Scientist: The site's most distinctive residue is an arginine on a target helix, met by a pair of binder aspartates. The target is a GIY-YIG catalytic domain-containing protein from Chitinophaga eiseniae.

Target sequence: MIIKASWKLPIPLTDGSVHNVIYWADMEKVSNKAGCYCFCNKYGNSISIVYIGKAKNLKKRIEQQFLNNVRLMIGLKNFGNGTRILMYCEVETRMHEKLKILESQLIKSAAVNGHTLLNVHGTRKLVKHEIEFIKTNKAARTIFERKMKVFS

Starting 92-residue minibinder: SNISPAAIKEVLEGLIDLNDEMMAAMDEDDDEESENMKAVRQVAYIVLDMYNSGPTDDMKRKIRKIIKKSEKNEQSEAQRRIFSSVLRLLDQ

Folding the sequences together gives this model.
């Protein structure tokens, strides 16, 4: 089975004071489609992933993270030098049941590649899957290959 | 006031843990922030500022105001306990 997703252009985090929170972003750029998202720190050519999540509605869930996820916002604030960015990818609507699998694979791939995530729980045991990113960009290719295979 | 950084950090971690529990209780489809979640978040961010920059009278006043206002809402035992711990921290 192949899970297909498309990376969108990364969005820099901005000051969240207008919303009485630490960070915000240009949320007009984020769709209401399903997908996965990463909060990251970019320093020079390096990208460190801080948190990975999934959503049935990306815009709604990412706004919820900015408003309500205190642990994440503090973790981003205290990460150190660099620019905070949001990365996200979209999946087709029929792939909603596969969001957990996609999220788990992104978390596992990030952990294997040495990223220290605020996601405290490990990956689930998964049925063999392939992930293909139909669209990608420089930031996403720094971390995630265009095609990824799950090892059983 | 003689508030130790370690005491501030312990209280902050309690607030973060409570926020995690509240986040876990939210349905993705029912995602509006409640008044209690807002109070916990606001107190946590001021306590974070206390940890990073040291306590000020203004920070203490803001926290007390938020906690007092939140008493008008129905609160969980967990929230009452951590807010009591916050108030004890401020009275040091």

Colleague: That is the target's Arg71, with Val70 and Ile74 nearby. Every structure and binding effect here is a prediction and may be mistaken.

Scientist: The first round changes Leu48 to Phe in the binder's second helix. The leucine rests on the target's Ile74. What's the predicted effect on binding?

Colleague: Positive. Phe48 keeps Ile74 and reaches the target's Ile22, Lys77 and Asn78, probably because a broad ring covers more of this partly hydrophobic patch. Although the binder's Arg41 loses some contacts, this becomes the parent, the design that later replacements build on.

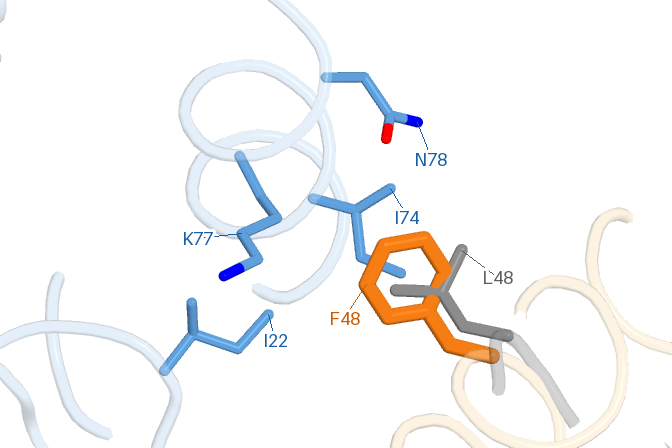
Leu48 to Phe near Ile22, Ile74, Lys77 and Asn78, with the old side chain gray, the new one orange and target residues blue. Only one of the repeated predictions is pictured each time, with dashes for its possible hydrogen bonds; the text counts only contacts that most of the models share.

Scientist: In the first helix, Asn19 touches the target's Val70 and hydrogen-bonds to the backbone of Asn68 and Val70. Would predicted binding be better or worse after Asn19 to Trp?

Colleague: Far worse, with no reliable placement of the binder. A bulky indole probably cannot fit there or reproduce the amide's bonds.

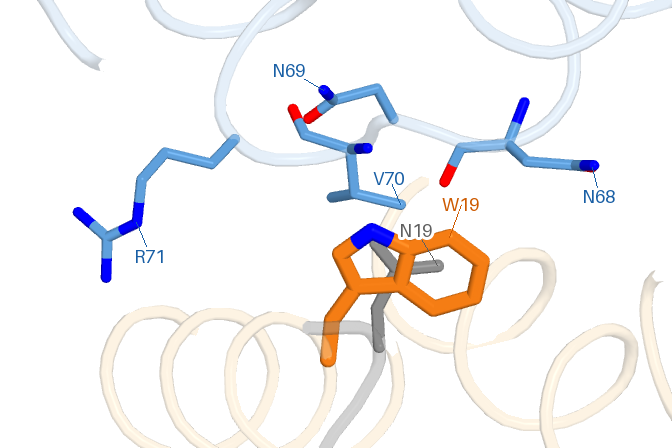
Asn19 to Trp near the target's Asn68, Asn69, Val70 and Arg71.

Scientist: Phe48 lies against the target's Ile22, Ile74, Lys77 and Asn78. Which way does Phe48 to Arg shift predicted affinity?

Colleague: Downward. Arginine retains Ile74 and Lys77 and hydrogen-bonds to Asn78, but loses Ile22. Reduced hydrophobic cover and a positive charge beside Lys77 may outweigh that bond.

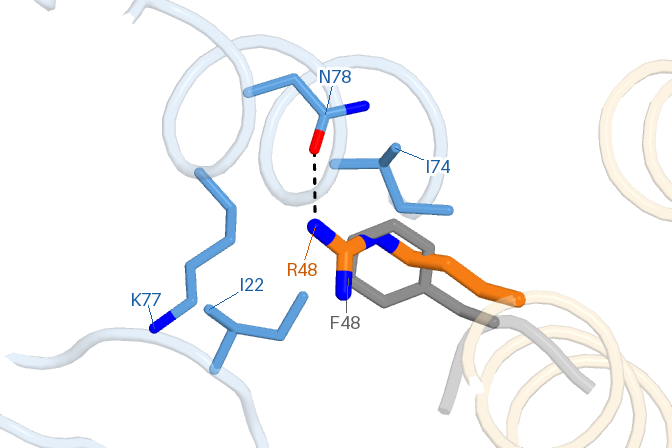
Phe48 to Arg near the target's Ile22, Ile74, Lys77 and Asn78.

Scientist: Ala44, in the second helix, only grazes the target's Val70. What's the predicted effect of Ala44 to Ile?

Colleague: Strongly negative. Isoleucine presses against Val70 and Arg41 regains contacts, but the binder's Ile16 loses Ile74, Phe48 loses Ile22, and Asn19 loses its bond to Val70. The branched side chain seems to wedge the surfaces apart.

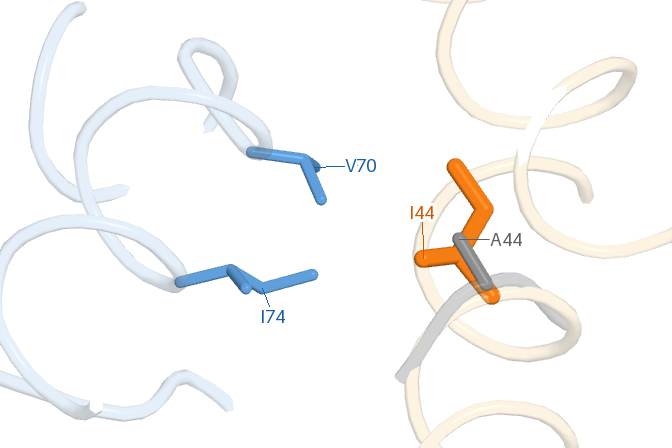
Ala44 to Ile near the target's Val70 and Ile74.

Scientist: A turn along, Tyr45 covers the target's Val21, Ile22 and Val70. Better or worse after Tyr45 to Leu?

Colleague: Neither, predicted binding is similar. Leucine keeps only Ile22, which suggests the ring is dispensable. The parent keeps tyrosine.

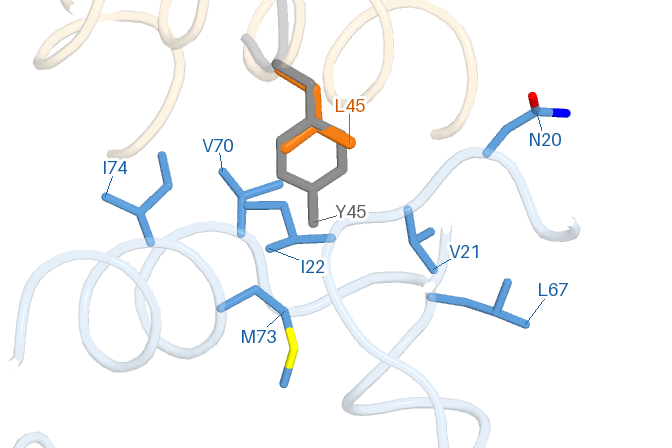
Tyr45 to Leu near the target's Val21, Ile22 and Val70.

Scientist: Predict the direction of affinity when Tyr45 to Lys replaces that same ring.

Colleague: Downward; affinity likely drops. Lysine lies along the target's Asn20, Val21 and Ile22, and Arg41 gains a hydrogen bond to Asn68. Leucine also gives up Val70, so the likelier cost is putting charge on a hydrophobic patch.

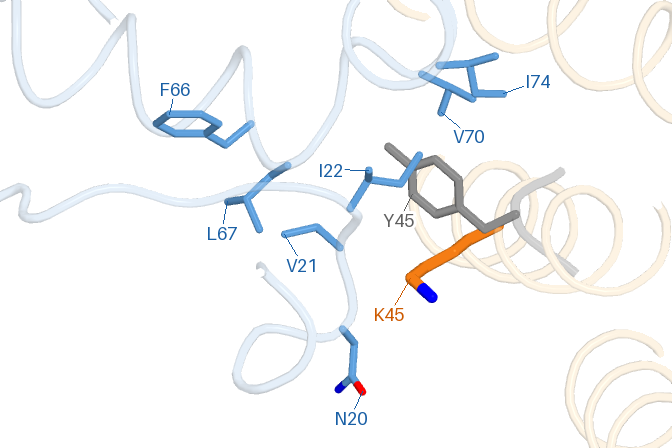
Tyr45 to Lys near the target's Asn20, Val21, Ile22 and Val70.

Scientist: Now Ile16 to Leu, Glu33 to Tyr and Tyr45 to Val together. Ile16, in the first helix, touches the target's Arg71 and Ile74, loop residue Glu33 touches Asn68, and Tyr45 sits as before. The predicted effect?

Colleague: Strongly negative. Leu16 adds Val70, Tyr33 moves to Leu67, and Val45 hardly reaches Ile22 and Val70. The binder's Glu13 pairs with Arg71, but Asn19 loses its bond to Val70. Packing around Val70 may be disturbed, though no single replacement can be blamed.

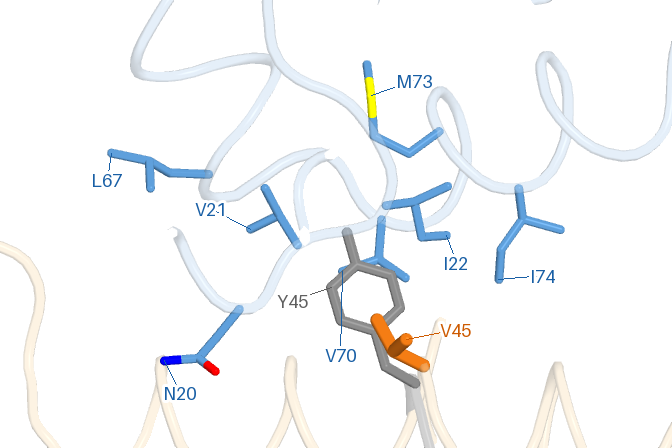
Tyr45 to Val near the target's Val21, Ile22 and Val70.

Scientist: The backbone of Asp30, in the binder's loop, hydrogen-bonds to the target's Gln64. Better or worse after Asp30 to Ser?

Colleague: Neither, it should bind similarly. The bond survives, presumably because it needs no particular side chain. Met26 and Arg41 gain contacts without evident benefit, and the parent stands.

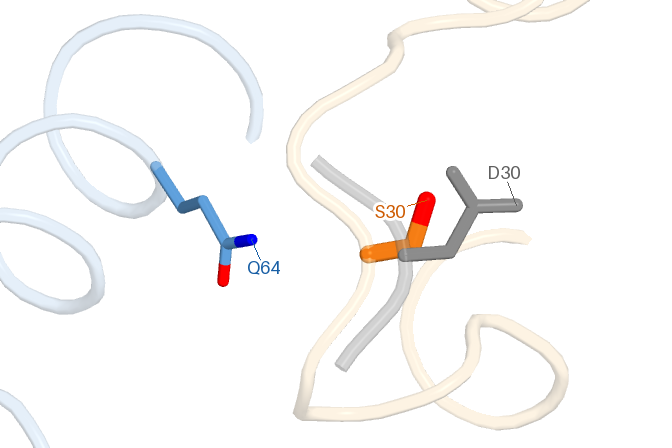
Asp30 to Ser beside the target's Gln64.

Scientist: Take Ile16 to Gln, Glu33 to Gln and Ala44 to Met. The originals touch the target's Arg71 and Ile74, Asn68, and faintly Val70, respectively. Where does predicted affinity go?

Colleague: Sharply downward, and no dependable pose emerges. Lost hydrophobic packing at 16 or crowding at 44 could be responsible, but this round cannot separate the replacements.

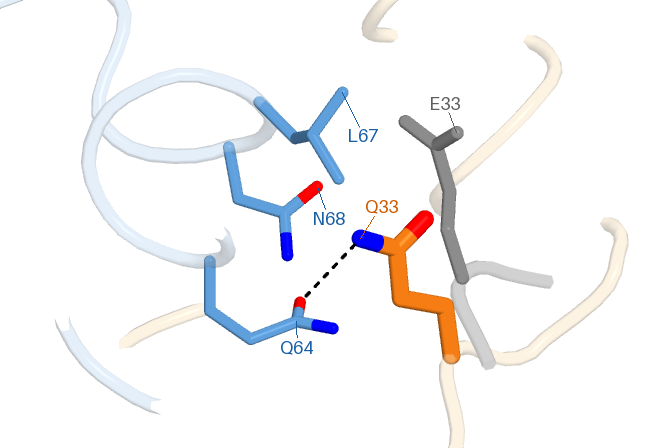
Glu33 to Gln near the target's Gln64, Leu67 and Asn68.

Scientist: What's the predicted effect of Ile16 to Phe alone, at that spot against the target's Arg71 and Ile74?

Colleague: Strongly negative. The ring keeps both and adds Val70, and Glu13 pairs with Arg71, yet Phe48 loses Ile22. The contacts hardly explain so large a drop; perhaps this position needs isoleucine's shape.

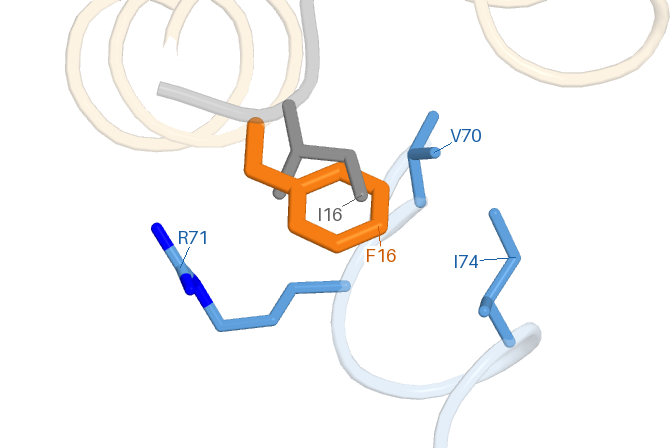
Ile16 to Phe near the target's Val70, Arg71 and Ile74.

Scientist: Loop residue Asp29 hydrogen-bonds through its backbone to the target's Lys60. Better or worse after Asp29 to Glu?

Colleague: Better, in the prediction. Glutamate lies against the target's Lys56, Asn57, Lys60 and Arg61, hydrogen-bonds to the backbone of Lys56 and Asn57, and forms a salt bridge with Arg61. The binder's Asp30 now pairs with Lys60. An extra methylene apparently lets the acid reach into this basic patch. This is the new parent.

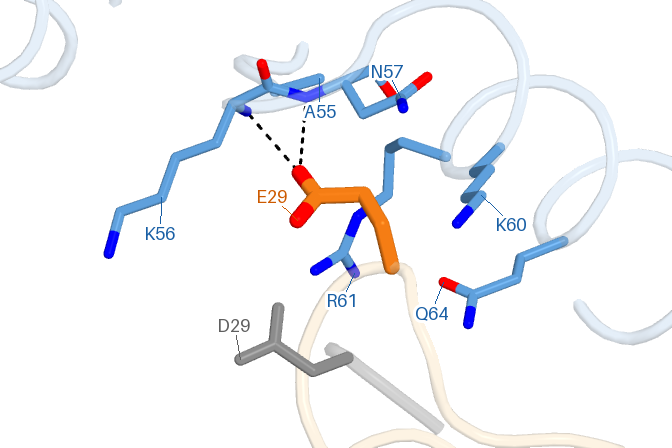
Asp29 to Glu near the target's Lys56, Asn57, Lys60 and Arg61, with the old binder overlaid on the new pose.

Scientist: Next come Glu10 to Arg, Glu28 to Pro and Asp31 to Gly. Glu10, in the first helix, has no lasting target contact, while both loop residues bond to the target's Gln64 through their backbones. Predict the direction.

Colleague: Upward; affinity likely rises. Arg10 makes no lasting contact either, Pro28 skims Arg61 and Gln64, and Gly31 keeps its bond. Asp27 gains a backbone bond to Gln64, while Glu29 loses its salt bridge. Proline's rigidity and glycine's freedom may settle the loop, but credit cannot be divided. All three carry forward.

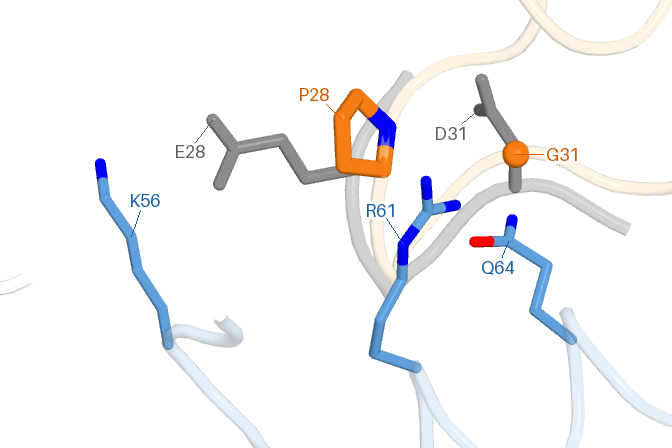
Glu28 to Pro and Asp31 to Gly near the target's Lys56, Arg61 and Gln64.

Scientist: Consider Asn19 to Ser, Glu29 to Arg and Phe48 to Tyr. Asn19 bonds to the target's backbone at Asn68 and Val70, Glu29 nestles among Lys56, Lys60 and Arg61, and Phe48 spans Ile22 to Asn78. The predicted effect?

Colleague: Negative. Ser19 loses the Val70 bond, and Arg29 has no stable contact, plausibly repelled by the basic patch. Tyr48 hydrogen-bonds to Asn78 but loses Ile22. Any of these could contribute.

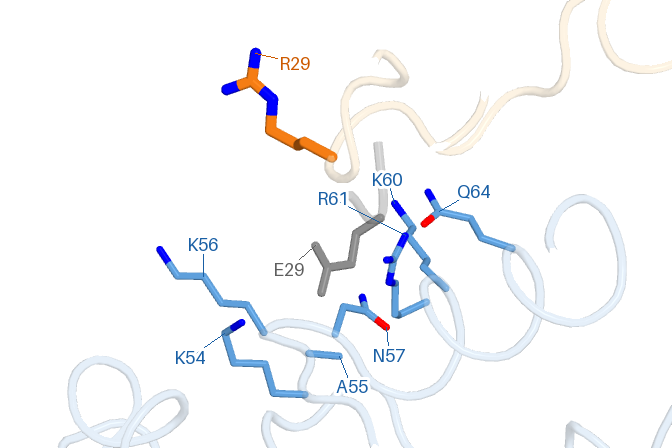
Glu29 to Arg near the target's Lys56, Asn57, Lys60 and Arg61.

Scientist: Asp17, in the first helix, forms a salt bridge with the target's Arg71. Better or worse after Asp17 to Tyr?

Colleague: Neither, predicted binding is similar. Tyrosine only brushes Arg71. The bridge seems expendable, perhaps because the binder's Asp20 also pairs with that arginine. The parent is unchanged.

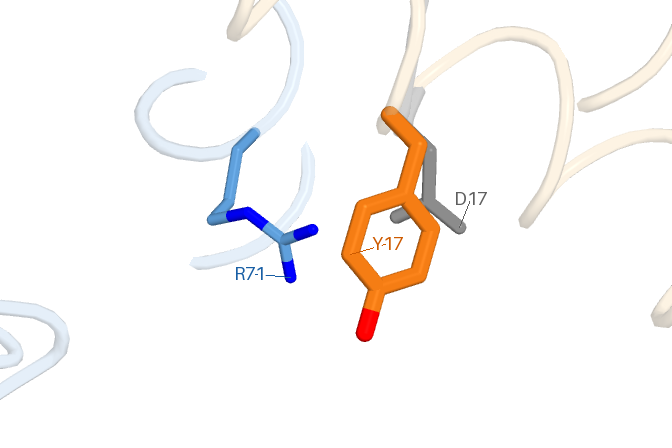
Asp17 to Tyr beside the target's Arg71.

Scientist: And the direction for Asp17 to Glu, lengthening the acid in that bridge?

Colleague: Neither direction; affinity is likely unchanged. Glutamate also scarcely meets Arg71, again suggesting the bridge adds little. Aspartate stays.

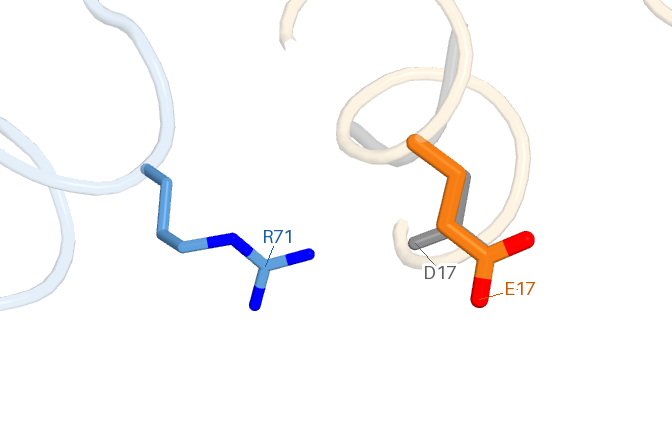
Asp17 to Glu beside the target's Arg71.

Scientist: What's the predicted effect of Met23 to Leu, Ala44 to Asp and Phe48 to Val? Met23, in the first helix, touches the target's Asn68 and Asn69, Ala44 grazes Val70, and Phe48 covers Ile22, Ile74, Lys77 and Asn78.

Colleague: Negative. Leu23 keeps its partners, Asp44 puts charge against Val70, and Val48 retains only Ile74. Glu33 and Arg41 gain contacts, while Asn19 and Asp27 lose bonds. The misplaced charge and smaller side chain are plausible causes, but neither is isolated.

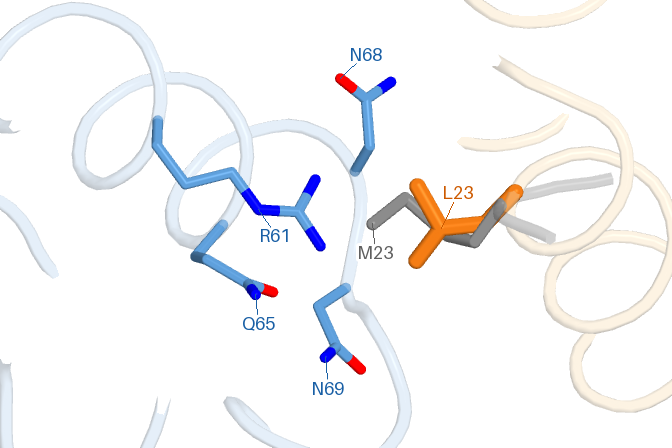
Met23 to Leu near the target's Asn68 and Asn69.

Scientist: Which design comes out best overall?

Colleague: The one combining Leu48 to Phe, Asp29 to Glu, Glu10 to Arg, Glu28 to Pro and Asp31 to Gly. It is predicted to bind far better than the start, with a confidently modelled interface.

Final sequence: SNISPAAIKRVLEGLIDLNDEMMAAMDPEDGEESENMKAVRQVAYIVFDMYNSGPTDDMKRKIRKIIKKSEKNEQSEAQRRIFSSVLRLLDQ

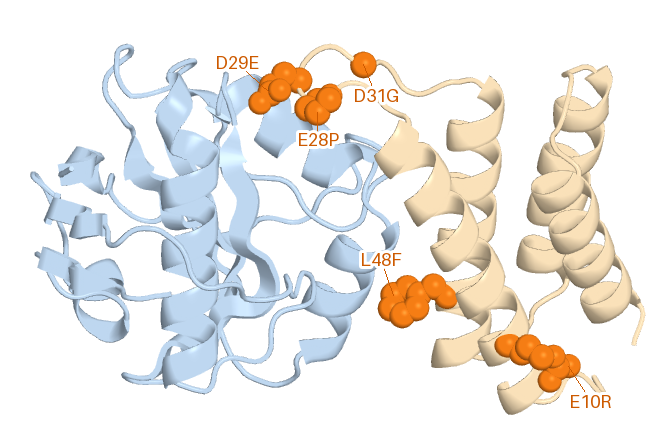
The final complex, target pale blue and binder pale orange, with side chains that differ from the start as orange spheres.

Scientist: What does this target want from a binder?

Colleague: The predictions favor a close hydrophobic fit over its Ile22, Val70 and Ile74, using phenylalanine at binder position 48, isoleucine at 16, a small alanine at 44, and tyrosine or leucine at 45. They favor asparagine at 19 to bond with the target's backbone, glutamate at 29 for the basic patch around Lys60, and a loop whose backbone meets Gln64. Asp20 pairs with Arg71, though it is never varied, while position 17 appears tolerant. They disfavor extra bulk at 16, 19 or 44, and positive charge at 45, 48 and possibly 29.